# Nanobody variants against a BrnT family toxin

The target is a BrnT family toxin from Pseudomonadota. Its binding site combines a helical face, strands bearing hydrophobic and aromatic side chains, and loops with several acidic residues.

Target sequence: MSFEEAKSVFLDERAKLIDDPDHSDDEERFVLLGLSRTLRLLVVCHCYRSEGNIIRIISARKASSHEAKSYP

Starting nanobody (VHH): QLQLVESGGGLVQAGGSLRLSCTASGRIIYAGWFRQGPGKEREFVAHILWDGGSAYYADSVKGRFTISRDNAKNTLYLQMNSLKSEDTAVYYCAAPDIGPETPHYLDVSWGKGTRVTVSS

The two are predicted to dock like this:
Amino acid sequence: MSFEEAKSVFLDERAKLIDDPDHSDDEERFVLLGLSRTLRLLVVCHCYRSEGNIIRIISARKASSHEAKSYP
Amino acid sequence: QLQLVESGGGLVQAGGSLRLSCTASGRIIYAGWFRQGPGKEREFVAHILWDGGSAYYADSVKGRFTISRDNAKNTLYLQMNSLKSEDTAVYYCAAPDIGPETPHYLDVSWGKGTRVTVSS
């Protein structure tokens, strides 16, 4: 999964924030469910870095069939 | 470069309400509110997506704060109800600035903040 494809999910107007199933006190993480530029539905885990000045993409993967049902 | 300007802060009694606004110089899709209380680190408050129906809140504000947006005005809102003294902070809006010069990360644009003081 390329970074450019994962980054493109942040431009999806219909993207949805979903709960992180691995909630942890180590780091505040956010999970975005949305369509990439190549029209793949992805789950993109990300966090803020550099005192909030950047977003780092931690992981990106294709959404499961169950996750896809929650996409509007 | 995306510019963000917050407004609506002020002094309010505990139990009261305030509505913050954040006006952007351009289109925002993924955006949120953060706050920094006296002597504390900056913390997440809420995120919102374009359609306004997808919002995510910090546990400390769930049920009291509502994030919303008016896309025609490029404006983000934070409705704060049932305010507590712990909500005293400078509130900032933030949004990723997705441009071609950031191939390895997303730059985040921040406003300068608006101060909220909740008195007992």

Every statement about binding here comes from a prediction of the interface, and the structures are likewise computed rather than measured. Numbering runs sequentially along each chain, with no antibody scheme. Target residues are always labelled as such, and all others belong to the nanobody.

## The long CDR3 loop and the target helix

Step 1 makes Y105→R in CDR3, and the variant scores far above the start. Tyrosine lies against target I54. Arginine keeps that contact and adds a hydrogen bond from its backbone to target K7. Since the bond uses the main chain, the gain may reflect how the loop sits more than the new charge. This variant becomes the current lead.

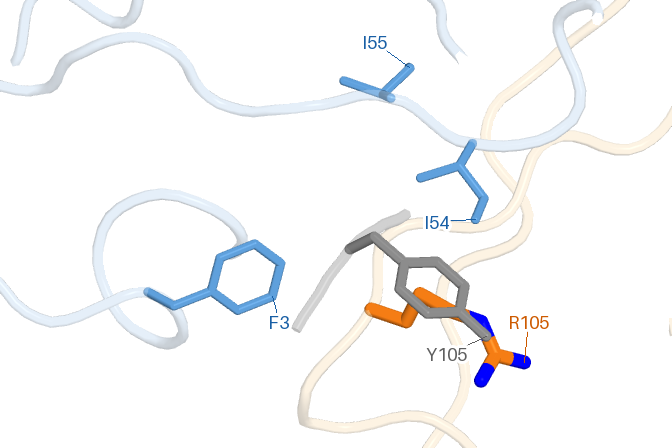
Y105→R beside target F3, I54 and I55, with the old side chain in gray, the new one in orange and target residues in blue. In every panel, a dashed line is a polar contact in that particular model; the discussion ignores those that don't recur across predictions.

Step 2, P103→Y in the same loop, is predicted to bind more weakly than the current lead. Proline only grazes target F3, E4 and K7, whereas tyrosine rests on target E4. The added contact may not repay the loss of proline's restraint on the loop. P103 stays.

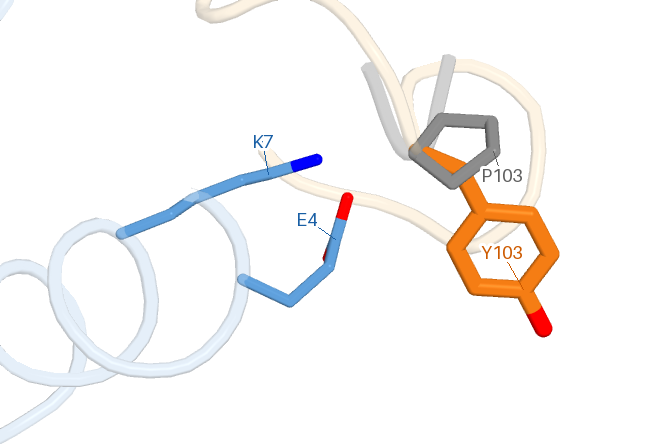
P103→Y near target E4 and K7.

Step 3 pairs P103→T with L106→F and comes out far behind in the prediction. Threonine is as peripheral as proline. Phenylalanine keeps leucine's contacts with target K7, F10 and I55 and also reaches target F3 and I57, but T102 loses its backbone hydrogen bond to target K7. Either mutation could be shifting the loop, and neither is kept.

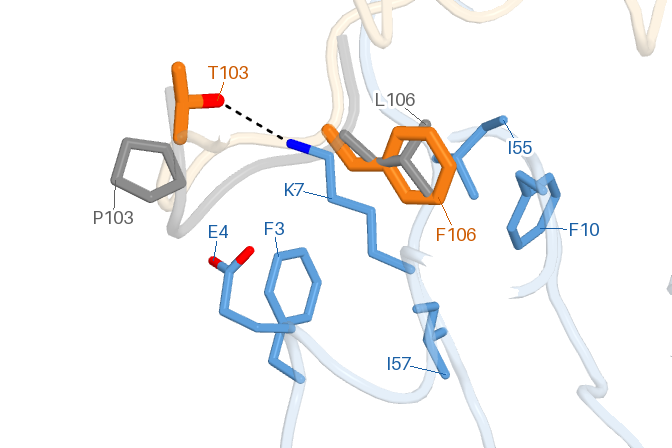
L106→F and P103→T among target F3, E4, K7, F10, I55 and I57.

## The target's loops and strand edge

Step 4 makes W50→S in CDR2 and scores about level with the current lead. Tryptophan's packing against target E13 gives way to a hydrogen bond from serine to that residue's backbone. The large ring appears dispensable, although the current lead keeps it.

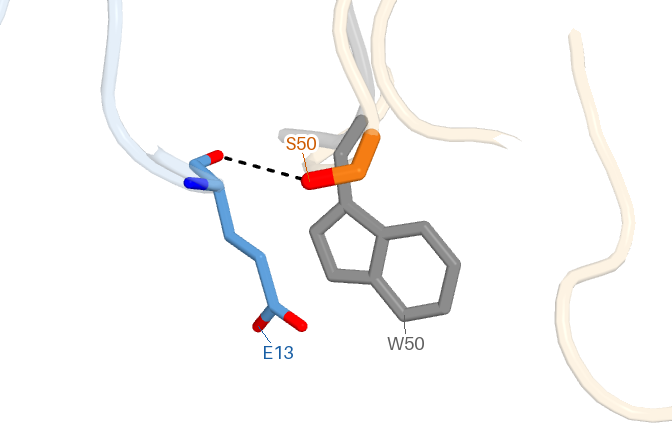
W50→S next to target E13.

With P103→R and D107→Q in step 5, predicted affinity decreases. Before and after, position 103 only brushes the target helix, and position 107 only brushes target N53 and I54. Nearby, R105 loses its backbone bond to target K7, which suggests an indirect effect on CDR3 shape. The pair is dropped.

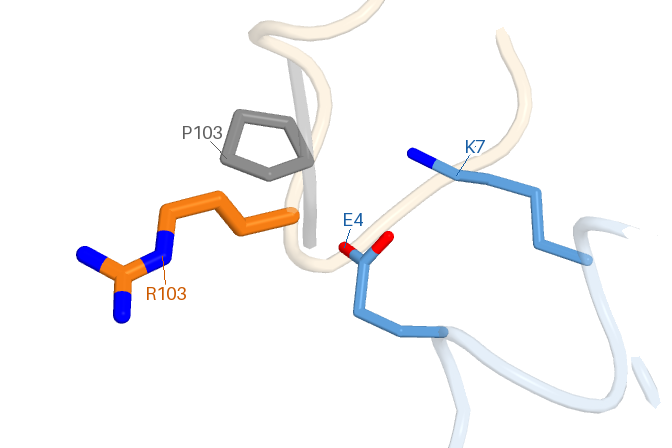
P103→R near target E4 and K7.

Step 6, V108→P, is expected to give a much weaker binder. Valine nestles among target Y48, N53, I54 and I55 and forms a main-chain hydrogen bond with target N53. The variant cannot be placed reliably on the target, so its contacts are unknown. Proline lacks an amide hydrogen and restricts the backbone, which plausibly disrupts this pairing. V108 stays.

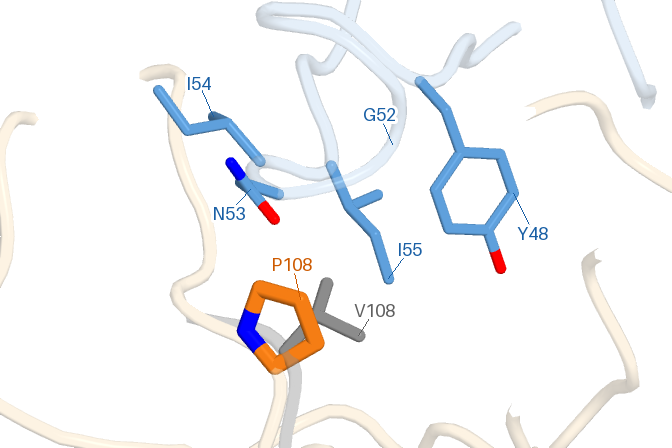
V108→P with target Y48, G52, N53, I54 and I55.

Step 7 makes L49→V, at the start of CDR2, and is predicted to bind more tightly. Leucine touches target A15, L17 and L32. Valine touches target E13, A15 and L17, while Y30 takes over the contact with target L32. The shorter side chain may let the surfaces settle closer, even though D51 now sits near the like charge of target E13. V49 joins R105 in the current lead.

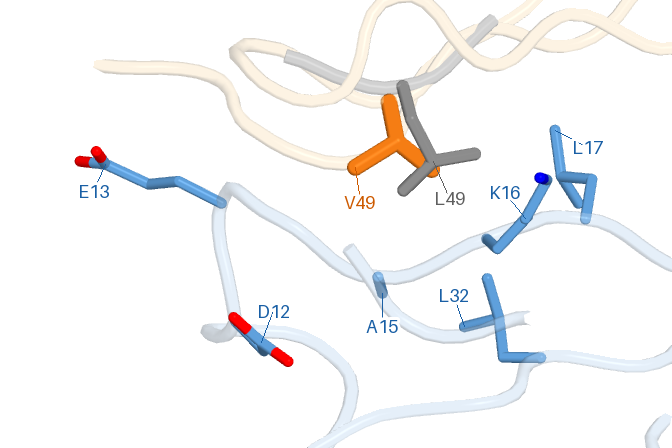
L49→V among target E13, A15, L17 and L32.

Step 8 combines I29→L in CDR1 with T102→E in CDR3 and scores far below the current lead. Leucine keeps isoleucine's contact with target L11 but loses target E13. Glutamate gives up threonine's backbone bond to target K7 and finds no lasting partner. H47 also parts from target L17, and V49 and D51 from target E13. The disturbance is broad and cannot be assigned to one mutation. Both are dropped.

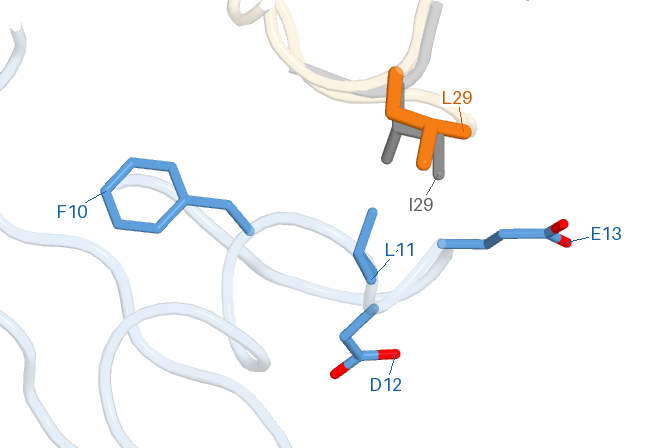
I29→L beside target F10, L11, D12 and E13.

## The framework face and its flanking loops

In step 9, H47→G, predicted affinity decreases sharply. This framework histidine lies against target L17, F30 and Y48 and hydrogen-bonds to that tyrosine. No dependable binding arrangement emerges for the variant, but removing the side chain presumably costs both the packing and the bond. H47 stays.

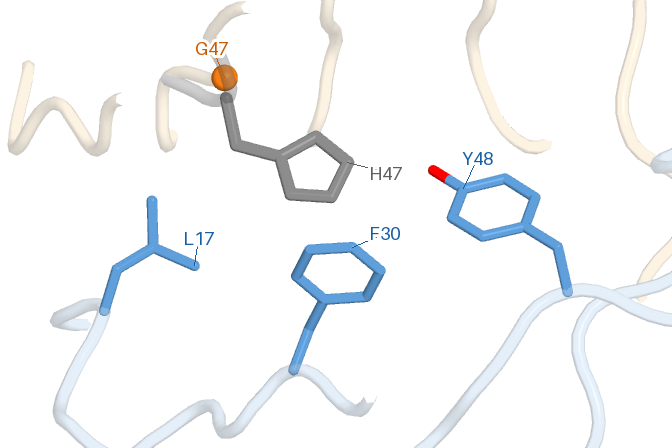
H47→G with target L17, F30 and Y48, the variant superimposed on the earlier design's pose.

Step 10, H104→L in CDR3, leaves predicted affinity essentially unchanged. Histidine skims the target helix, while leucine settles against target K7 and L11. Meanwhile I98 loses contact with target F10, and R105 loses its backbone bond to target K7. Gains and losses may cancel, and that bond alone evidently does not decide the outcome. The mutation is not kept.

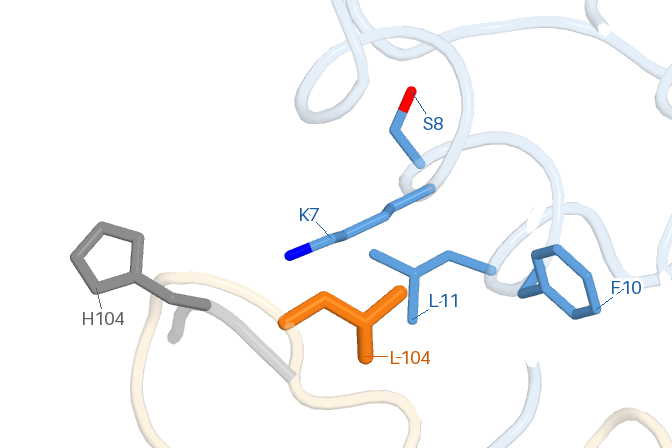
H104→L with target K7, S8, F10 and L11, the old binder superimposed on the new pose.

Step 11 makes L106→Y and comes out behind in the prediction. Tyrosine preserves the main-chain bond with target I55 and the packing against target K7 and F10, and it adds a hydrogen bond to the backbone of target K7. However, it loses leucine's packing against target I55. An aliphatic side chain seems to fit between helix and strand better than a ring does, and L106 stays.

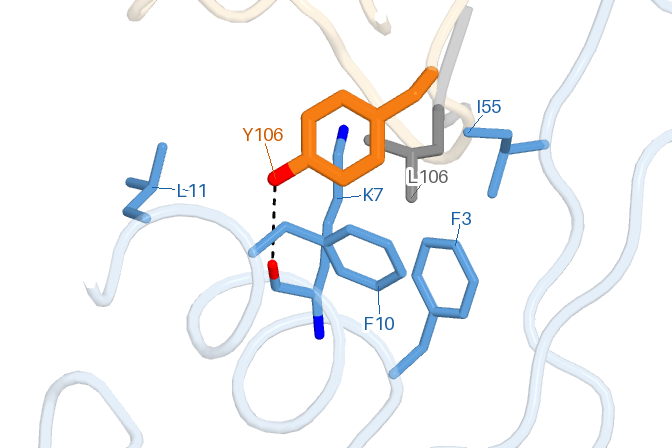
L106→Y among target F3, K7, F10, L11 and I55.

Step 12 brings W50→F and A55→T together in the CDR2 region, and the variant is expected to be a stronger binder. Phenylalanine loses tryptophan's contact with target E13 and makes no persistent replacement. Threonine, like alanine, hardly reaches target L17. These contacts do not explain the gain, and neither mutation can be credited alone. Both enter the current lead.

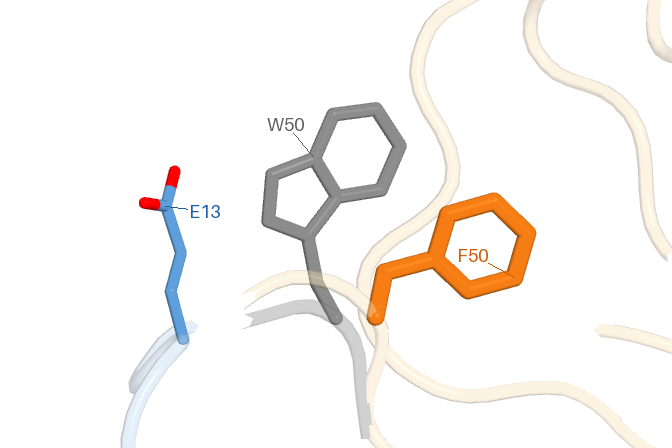
W50→F next to target E13.

Step 13, H47→L with G99→Q, scores below the current lead. Leucine still meets target L17 and F30 but loses histidine's packing and hydrogen bond with target Y48. Position 99 stays at the fringe of target K7. New contacts appear elsewhere: Y30 hydrogen-bonds to target Y48, the F44 backbone bonds to target E28, and Y56 meets target F30. They may not make up for histidine, though glutamine could also cost CDR3 useful flexibility. Neither mutation is kept.

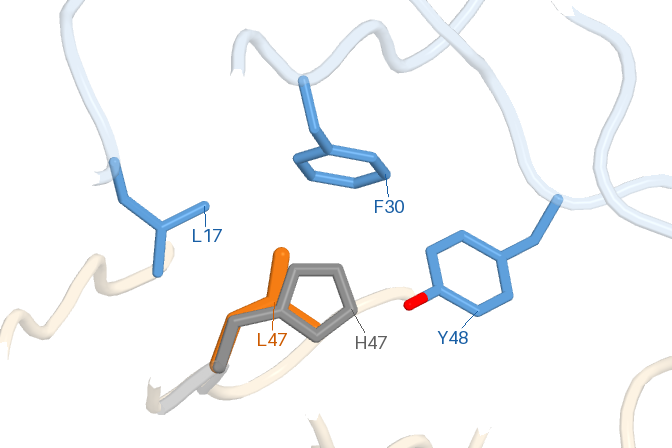
H47→L facing target L17, F30 and Y48.

## Around CDR2 and the hydrophobic patches

Step 14 makes Y56→F, just past CDR2, and comes out about even in the prediction. Both rings lie against target L17 and D19, but only tyrosine hydrogen-bonds to target D19. The hydroxyl therefore seems to add little. The current lead retains Y56.

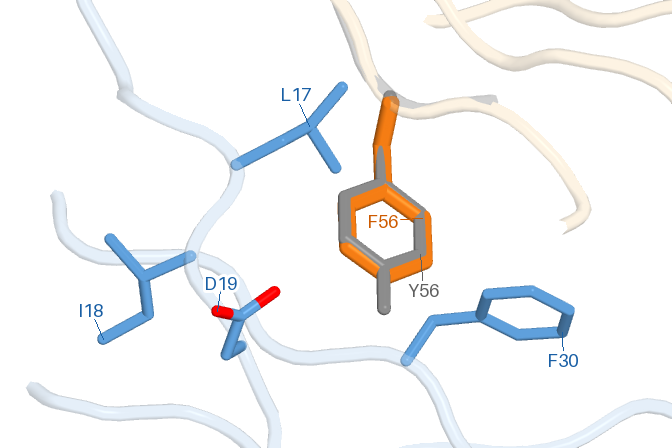
Y56→F beside target L17, I18, D19 and F30.

Step 15 combines H47→V with G52→F and is predicted to bind much more weakly. Valine holds target L17 and F30 but loses target Y48. In CDR2, glycine's main-chain bond with target E13 is replaced by phenylalanine packing against target R14 and P72. V49 also loses target E13, while Y56 gains target F30 and W110 gains target N53. The extra packing seems a poor trade for the lost hydrogen bonds, though each mutation's share is unknown. The pair is dropped.

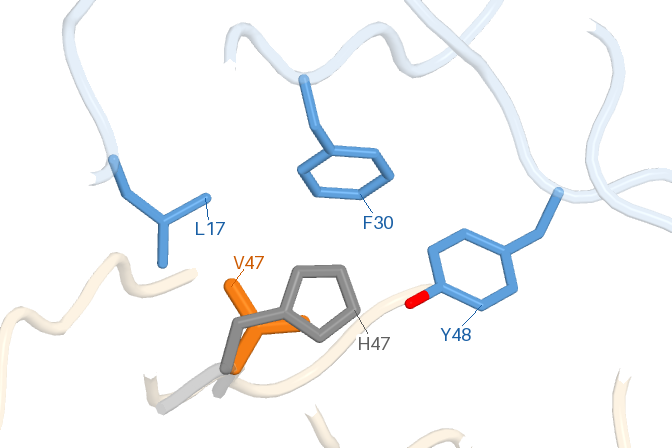
H47→V facing target L17, F30 and Y48.

Step 16, G52→D with L106→F, scores far below the current lead. Aspartate loses glycine's main-chain bond with target E13 and only skirts target A15 and K16. Phenylalanine keeps all of leucine's partners. Elsewhere, V49 loses target E13, and Y56 trades packing against target D19 for target F30. The contact changes point toward a displaced CDR2, but every variant with a ring at 106 falls behind, so both mutations may contribute. Neither is kept.

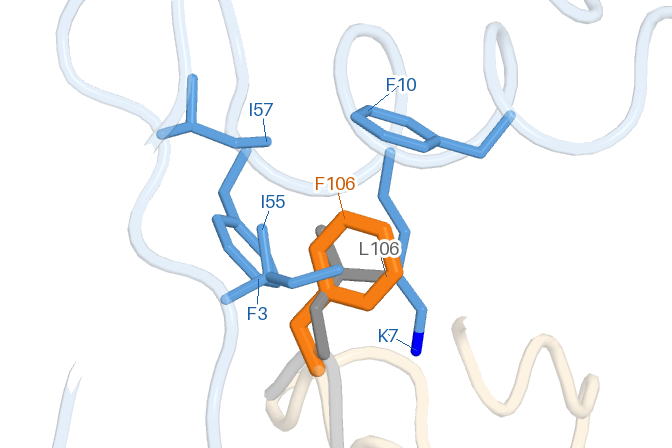
L106→F among target F3, K7, F10, I55 and I57.

## The whole interface

The best design overall is the one from step 12, carrying L49→V, W50→F, A55→T and Y105→R. It scores far above the start, and its interface is predicted with confidence.

Final sequence: QLQLVESGGGLVQAGGSLRLSCTASGRIIYAGWFRQGPGKEREFVAHIVFDGGSTYYADSVKGRFTISRDNAKNTLYLQMNSLKSEDTAVYYCAAPDIGPETPHRLDVSWGKGTRVTVSS

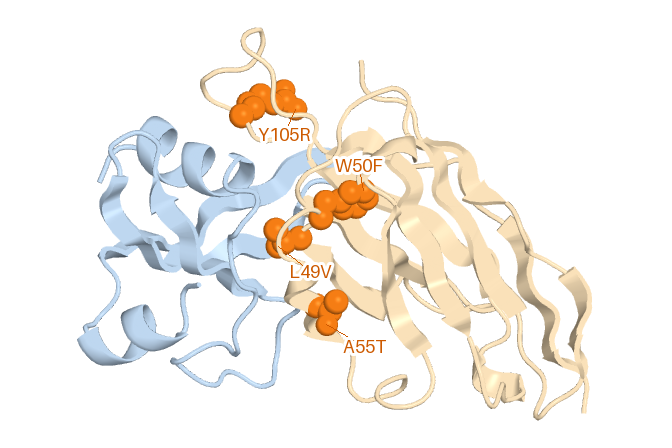
The final complex, with the target in pale blue, the nanobody in pale orange and the side chains that differ from the start as orange spheres.

The predictions favor a binder that covers the target's hydrophobic surface and pairs with its exposed backbone. L106 and V108 do both along target N53 to I55, with aliphatic side chains. Y30 and H47 combine ring packing around target L17 with hydrogen bonds to target H46 and Y48, respectively. G52 bonds to the backbone of target E13, whose side chain forms a salt bridge with R27.

Among single mutations, the predictions favor arginine over tyrosine at 105 and valine over leucine at 49. F50 and T55 are supported only as a pair. Serine at 50, phenylalanine at 56 and leucine at 104 are each tolerated.

The predictions disfavor proline at 108, aromatic rings at 106, and every tested replacement of H47 or P103. Replacing G52, or I29 together with T102, also looks costly, though that evidence comes only from paired mutations. In these models, added contact rarely pays when it unsettles the packing and backbone bonds already in place.